# Designing a minibinder against a DsrE family protein

The target is a DsrE family protein.

Target sequence: MKLGIVLNTNDAESVWNAFRLANASLKENRETTVFLLGKAVECENIQKDDFDVQKELNSFKESNGRLLACGTCLRLREQKTKVCSVSSMQELLELVKESDKLISLG

Starting binder sequence: AIIETLVKIIEEVQKFTEKLVDEREKYKKRKNNKKIIKKLEKLIKFGLKILDFLNSSFDIVISILA

Structure prediction before any mutation:
């Protein structure tokens, strides 16, 4: 069973909970992909004391979670990623088709 | 169908906004085009606002159809 999560917000609590969900899915032995769309491509730079996004994001990567970032979204924001695989809207379409369940958090 | 259409619309607005960025970079190389560069930056900011709206619509569409 494959879970696809489209994340389209840079709100610290929302991003934190998104990766908590993604980590819980990996613990259930489900293939899990998080696709960062729009301003969510900024999420690796979030620093918020109450919501440790970095901890949850690092756990997702260490647990072999698939973390994709929209390349155009990065370019439009003059941003580079150290943790994400640079992806595309075509790969988002493929994620939509391939996921057994798809959710969007924003 | 609707989800795929929304993804394609987002992609087209992204392409348009990228063209505006490309034009801005061309004018930066020519020097003394501050007025044109400022207008292009306003249009790029508007394009990003449209994308924010379309991306937020993605949540709604998926919640209805999923």
């Amino acid at each position: 069973m494959k879970l696809g999560i489209v994340l389209n917000t840079n709100d610290a609590e929302s991003v934190w909970n998104a990766f908590r969900l993604a980590n819980a899915s990996l613990k259930e032995n489900r293939e899990t992909t998080v696709f960062l769309l729009g301003k969510a491509v900024e999420c690796e730079n979030i620093q918020k004391d109450d919501f440790d996004v970095q901890k949850e994001l690092n756990s997702f990567k260490e647990s072999n979670g698939r973390l994709l970032a929209c390349g155009t979204c990065l370019r439009l924001r003059e941003q580079k990623t150290k943790v994400c695989s640079v992806s595309s809207m075509q790969e988002l379409l493929e994620l939509v088709k391939e996921s057994d369940k798809l959710i969007s958090l924003g | 169908a609707i989800i795929e259409t929304l993804v394609k619309i987002i992609e087209e607005v992204q392409k348009f906004t990228e063209k505006l960025v490309d034009e801005r970079e061309k004018y930066k190389k020519r020097k003394n085009n501050k007025k044109i560069i400022k207008k292009l930056e306003k249009l790029i900011k508007f394009g990003l606002k449209i994308l924010d709206f379309l991306n937020s619509s993605f949540d709604i569409v998926i919640s209805i159809l999923a």

All structures and outcomes here are computed predictions, not measurements, and real binding may differ.

## Design 1: Q14M

Once Q14M is introduced, the predicted interaction between binder and target weakens. Gln14, in the binder's first helix, lies against target Thr72 and Met89. Methionine seems chemically suited to these neighbors, yet the model cannot place this variant reliably, so contacts offer no explanation. The starting binder remains the parent sequence.

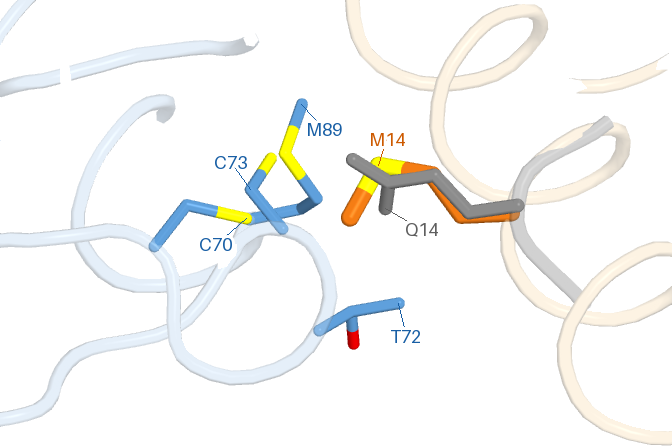
Q14M near target Cys70, Thr72, Cys73 and Met89, with the old side chain gray, the new one orange and target residues blue. Here and below, any dashes link polar atoms that lie close in one sampled model; the text goes by what most predictions agree on, which may be fewer bonds.

## Design 2: Q14M, L43E and D59V

With Q14M, L43E and D59V, the binder is predicted to hold the target far more firmly. Met14 keeps the glutamine's partners and also reaches target Cys70. Position 43, in the second helix, has no lasting contact before or after.

Farther along that helix, Asp59 hydrogen-bonds to target Asn8, Ser104 and the Gly106 backbone. Val59 instead rests against Asn8 and Ser104, with a backbone hydrogen bond to the latter, and binder Ser63 also bonds to Ser104. Removing a charge that is costly to bury may help, although this design cannot separate the substitutions. All three are carried forward as the new parent sequence.

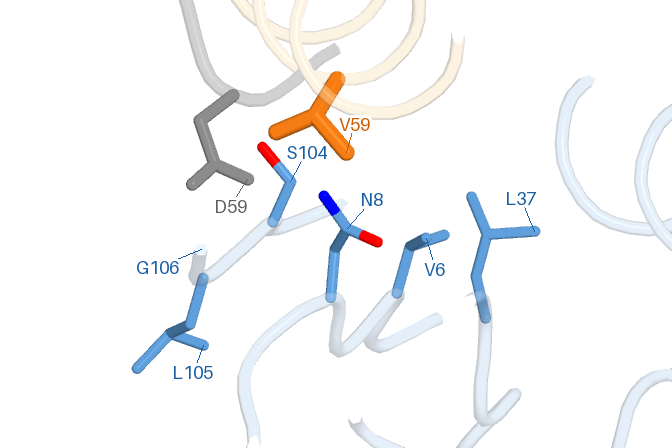
D59V near target Asn8, Ser104 and Gly106.

## Design 3: T17S, E18A and D52G

If T17S, E18A and D52G are tested together, the design should come out behind the parent sequence. In the first helix, Ser17 still meets target Leu76, but Ala18 gives up the glutamate's contact with target Thr72 and its salt bridge to Arg75. Gly52 loses a faint contact with target Lys39 and may loosen the second helix. The missing salt bridge is a plausible cause, though not an isolated one.

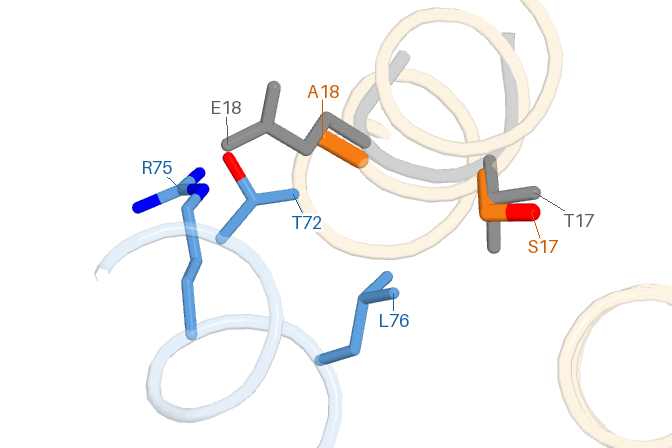
E18A and T17S beside target Thr72, Arg75 and Leu76.

## Design 4: T17V

Once T17V is introduced, the modelled interaction weakens. Valine replaces threonine's hydroxyl with a methyl group and still touches target Leu76, while binder Phe58 gains contact with target Leu37. These contacts do not explain the decline, but a nonpolar neighbor evidently does not guarantee a benefit from a more nonpolar side chain.

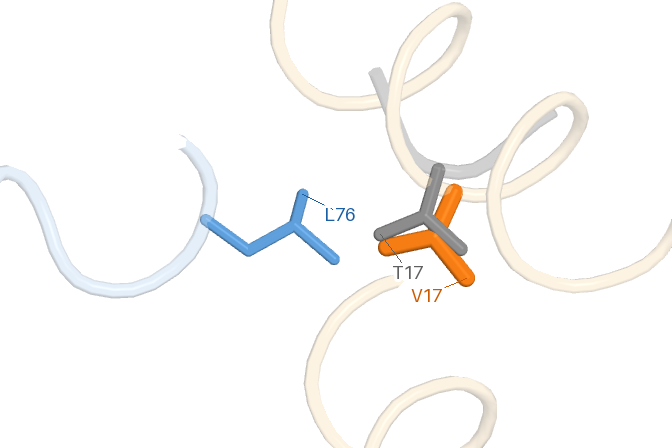
T17V next to target Leu76.

## Design 5: M14P, T17G and V59N

With M14P, T17G and V59N, the binder is expected to hold the target far less firmly. No dependable binding arrangement emerges. Proline and glycine both tend to destabilize helices, and here they replace residues facing target Cys70, Thr72, Met89 and Leu76. Asparagine also restores a polar group beside target Ser104. Any of these changes could contribute.

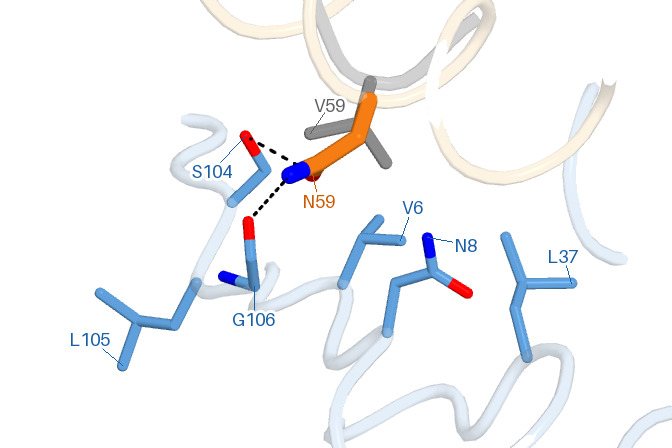
V59N near target Asn8, Leu37 and Ser104.

## Design 6: E23K

If E23K is tested, it should come out about level with the parent sequence. Neither glutamate nor lysine at this first-helix position keeps contact with the target, which probably explains why a charge reversal matters so little. The substitution is not retained.

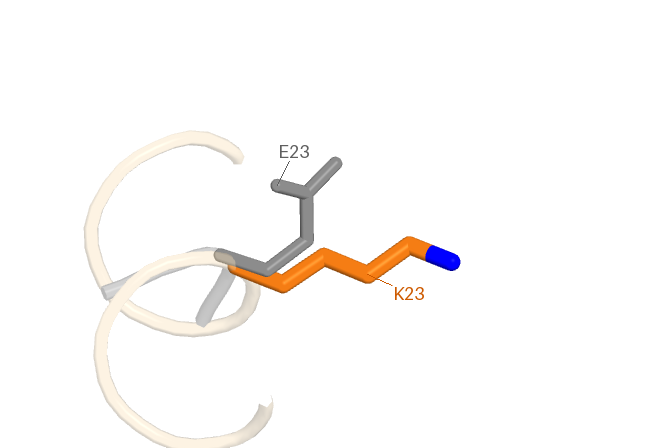
E23K, with no target residue close enough to show.

## Design 7: F58Y

Once F58Y is introduced, the predicted interaction weakens sharply. Phe58, in the second helix, sits against target Leu92, whereas the tyrosine variant has no well-defined placement. Tyrosine adds only a hydroxyl, so a likely inference is that this nonpolar site lacks either room or a hydrogen-bond partner for it.

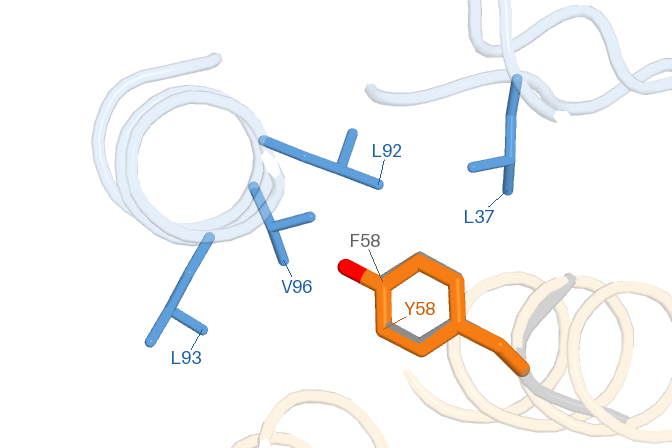
F58Y near target Leu37, Leu92, Leu93 and Val96.

## Design 8: V59D

With V59D, the binder's modelled hold on the target is far weaker. Restoring the original aspartate, in place of the valine that lies against target Asn8 and Ser104, leaves the docking uncertain. This reversion isolates position 59 and shows that valine matters greatly in this parent sequence. Aspartate's hydrogen bonds may not repay the cost of stripping water from its charge.

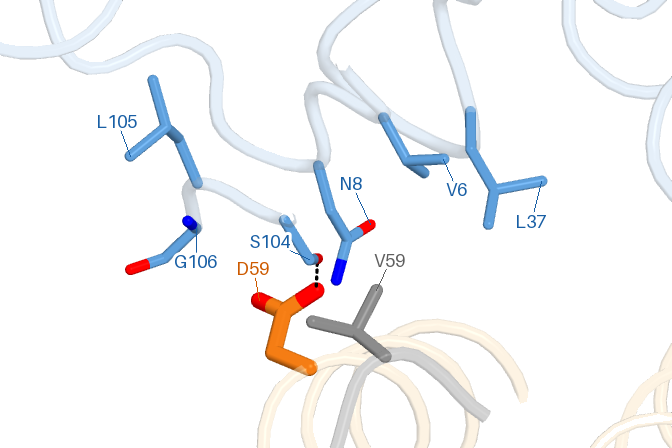
V59D near target Asn8, Ser104 and Gly106.

## Design 9: E18D

If E18D is tested, it should fall behind the parent sequence. Asp18 preserves the salt bridge to target Arg75 but, being one methylene shorter, loses contact with target Thr72. Binder Ala66 also leaves target Leu102. Reach appears to matter here as well as charge, and aspartate is also less favorable in a helix.

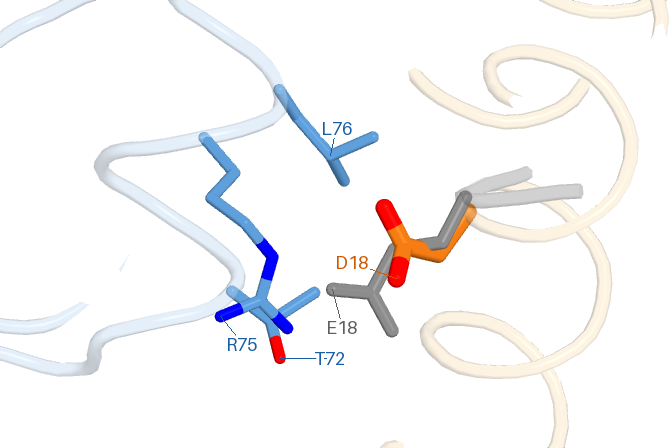
E18D beside target Thr72, Arg75 and Leu76.

## Design 10: E11R, R24M and L51Y

Once E11R, R24M and L51Y are introduced, the computed interaction weakens greatly. The model finds no convincing complex. In the parent sequence, Glu11 adjoins target Met89, Arg24 forms a salt bridge with target Glu78, and Leu51 grazes target Leu76. Methionine cannot make that salt bridge, and the larger arginine and tyrosine may crowd the interface, but their effects cannot be separated.

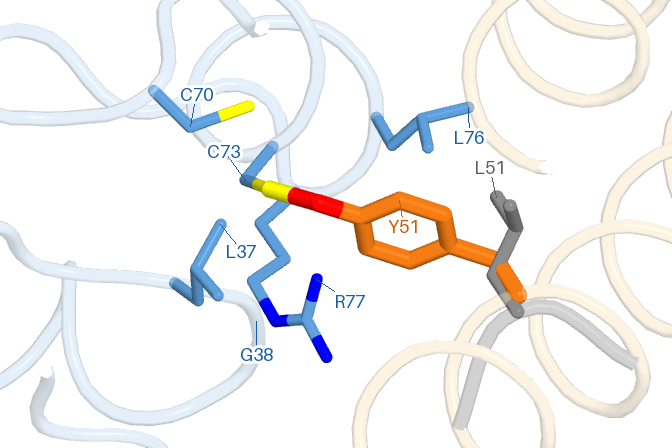
L51Y near target Leu37, Cys73, Leu76 and Arg77.

## Design 11: V7F, E25K and N55W

With V7F, E25K and N55W, the binder is predicted to grip the target far less firmly. Phe7 trades valine's contact with target Met89 for Leu92 while keeping Leu93. Trp55 retains asparagine's partner, target Leu37, and extends to Met89 and Leu92. Lys25 removes a like-charge pairing with target Glu78 but hardly reaches that residue.

Meanwhile, binder Glu4 loses target Leu93, and binder Ile10 and Glu11 lose Met89. The large rings may be pushing the start of the first helix away.

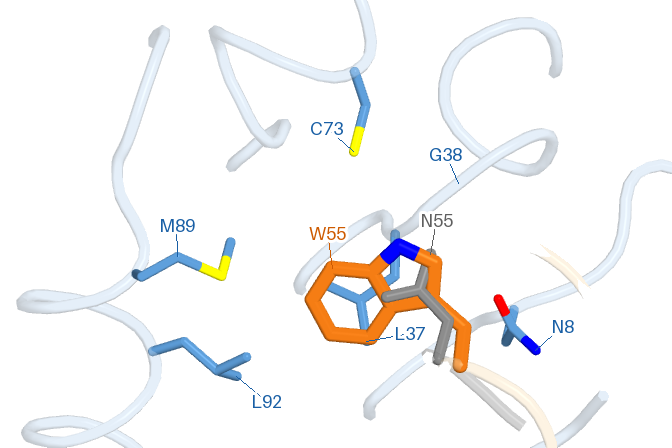
N55W near target Leu37, Met89 and Leu92.

## Design 12: E4D, R24P and V59I

If E4D, R24P and V59I are tested together, the design should land far behind the parent sequence. Its position on the target is unresolved. Asp4 shortens a side chain that meets target Leu93, and Ile59 adds bulk beside target Asn8 and Ser104. Pro24 removes the charge that pairs with target Glu78 and may bend the first helix. Isoleucine therefore cannot be judged on its own.

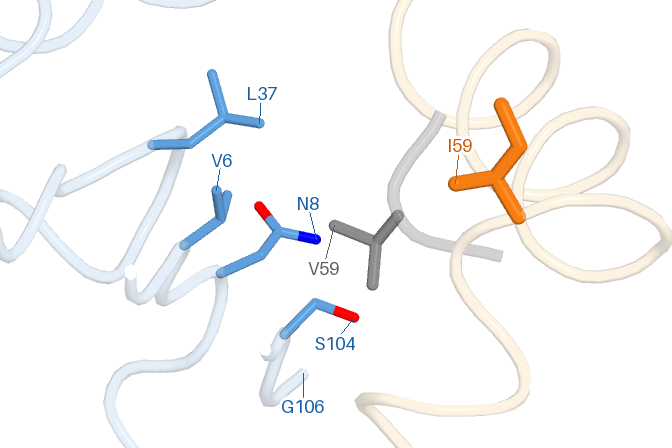
V59I, laid onto the parent sequence's pose, near target Asn8, Leu37 and Ser104.

## Design 13: E12K, E23K and R24K

Once E12K, E23K and R24K are introduced, the predicted interaction strengthens. Lys24 preserves arginine's salt bridge to target Glu78, positions 12 and 23 remain out of contact, and binder Ala66 loses target Leu102. The contacts thus do not account for the gain. E23K alone changes little, which points to the other substitutions or the combination, perhaps through overall charge. This design becomes the parent sequence.

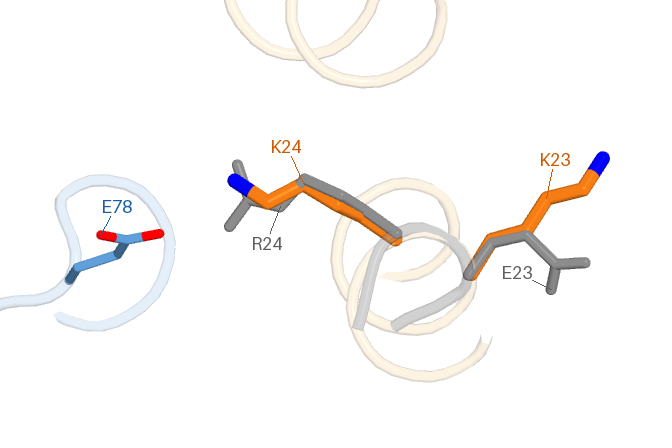
R24K and E23K, shown with target Glu78.

## Design 14: E4K, E18K and F58E

With E4K, E18K and F58E, the binder is expected to hold the target much more loosely. Lys4 still touches target Leu93 but forfeits the salt bridge that Glu4 makes with target Lys97 in this parent sequence. Lys18 turns the attraction to target Arg75 into a like-charge encounter. Glu58 abandons target Leu92, and neighboring Val59 loses its backbone hydrogen bond to target Ser104. Each substitution plausibly mismatches its site.

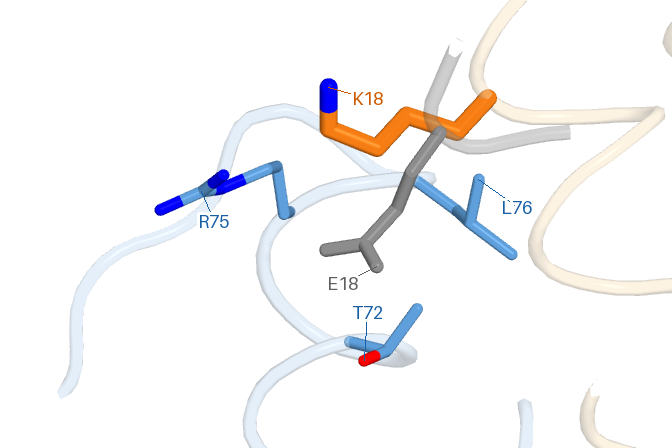
E18K beside target Thr72, Arg75 and Leu76.

## Design 15: E4Q, I10F and K24R

If E4Q, I10F and K24R are tested together, the design should trail the parent sequence by a wide margin. The model settles on no trustworthy orientation. Neutral Gln4 cannot form a salt bridge with target Lys97, and Phe10 puts a ring where isoleucine meets target Met89. Arg24 pairs with target Glu78 in earlier designs, so it seems the least likely cause of so large a decline.

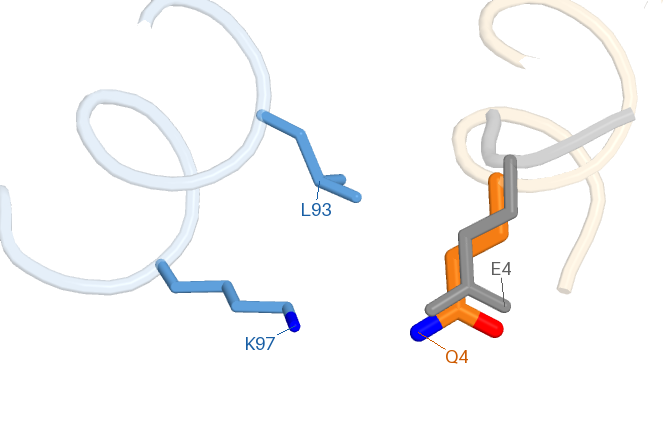
E4Q near target Leu93 and Lys97.

## Design 16: E4Y, M14L and L48I

Once E4Y, M14L and L48I are introduced, the modelled interaction weakens markedly. Tyr4 keeps target Leu93 but loses the salt bridge to Lys97. Leu14 keeps target Thr72 and Met89 but, unlike the longer methionine, misses Cys70. In the second helix, Ile48 meets target Leu76 just as leucine does. The lost charge pair and shorter reach are reasonable suspects, though neither is isolated.

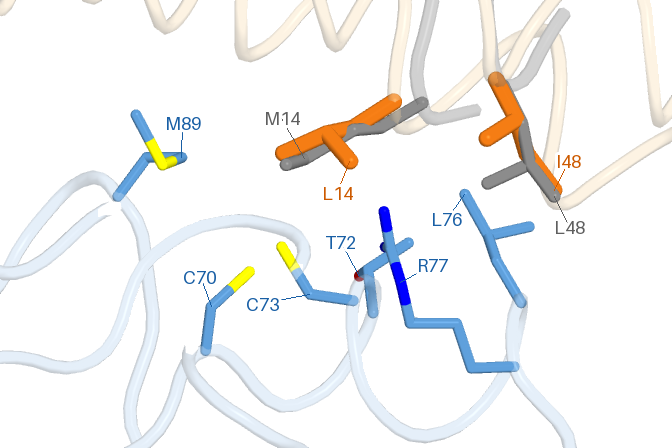
M14L and L48I near target Cys70, Thr72, Leu76 and Met89.

## Design 17: V21W

With V21W, the binder's predicted hold on the target is far weaker. Val21, in the first helix, only skims target Arg75 and Leu76, whereas tryptophan presses against Leu76 and Glu78. Other contacts appear too, including a hydrogen bond from binder Glu18 to target Thr72. These additions do not explain the outcome, although the bulky ring may strain the fit. The parent sequence is unchanged.

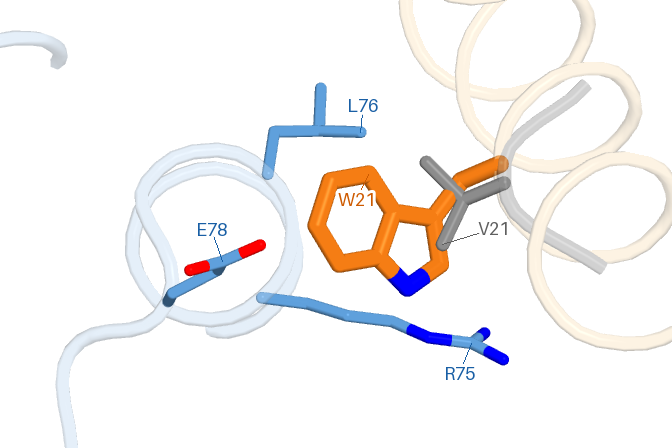
V21W beside target Arg75, Leu76 and Glu78.

## Design 18: S57L

If S57L is tested, it should come out ahead of the parent sequence. Neither side chain maintains contact with the target, but binder Glu11 gains a hydrogen bond to target Gln90, and binder Ala66 returns to target Leu102. Leucine favors helices more than serine does, so it may act indirectly by steadying the second helix. The substitution is kept.

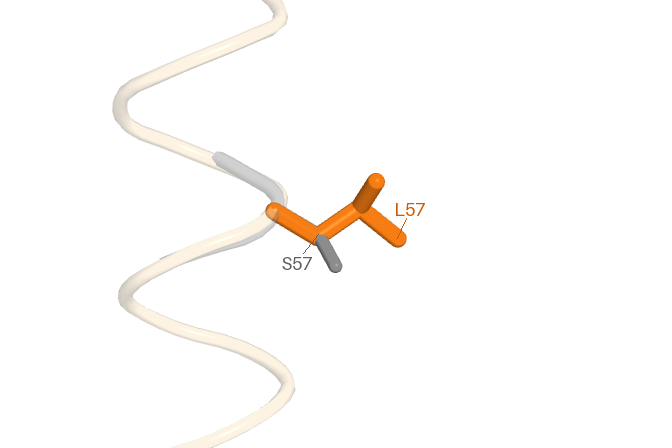
S57L, with no target residue near enough to draw.

## What the predictions favor

Design 18 is the best overall, with a confidently modelled interface and far better predicted binding than the starting binder. It carries E12K, Q14M, E23K, R24K, L43E, S57L and D59V.

Final sequence: AIIETLVKIIEKVMKFTEKLVDKKEKYKKRKNNKKIIKKLEKEIKFGLKILDFLNSLFVIVISILA

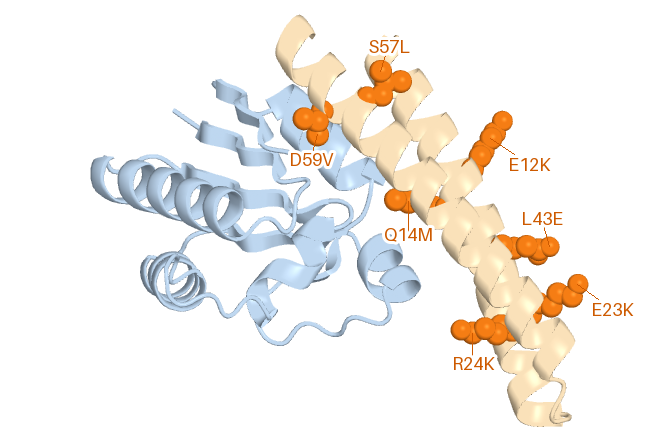
The final complex, with the target pale blue, the binder pale orange and side chains that differ from the start as orange spheres.

The predictions favor nonpolar side chains of moderate size against the target's helices. Binder Val7, Ile10 and Met14 gather around target Met89, although methionine at 14 gives no benefit by itself in the starting binder. Binder Thr17 and Leu48 cover target Leu76, with threonine preferred to valine. The clearest requirements lie in the second helix: phenylalanine rather than tyrosine at 58, against target Leu92, and valine rather than aspartate at 59, beside target Asn8 and Ser104. Binder Ile62 and Ser63 extend this contact with the target's strands.

Around these contacts, the predictions favor complementary charges. Binder Glu4 pairs with target Lys97, Glu18 and Asp22 with Arg75, Asp52 with Arg77, and Lys24 with Glu78. Position 18 is better served by glutamate than by the shorter aspartate. Positions away from the interface, such as 57, also deserve attention.

The predictions argue against tryptophan at 21 and polar groups at 58 or 59. On the less direct evidence of combined substitutions, they also discourage large rings at 7, 10, 51 and 55, proline or glycine within the helices, and removing or reversing the paired charges.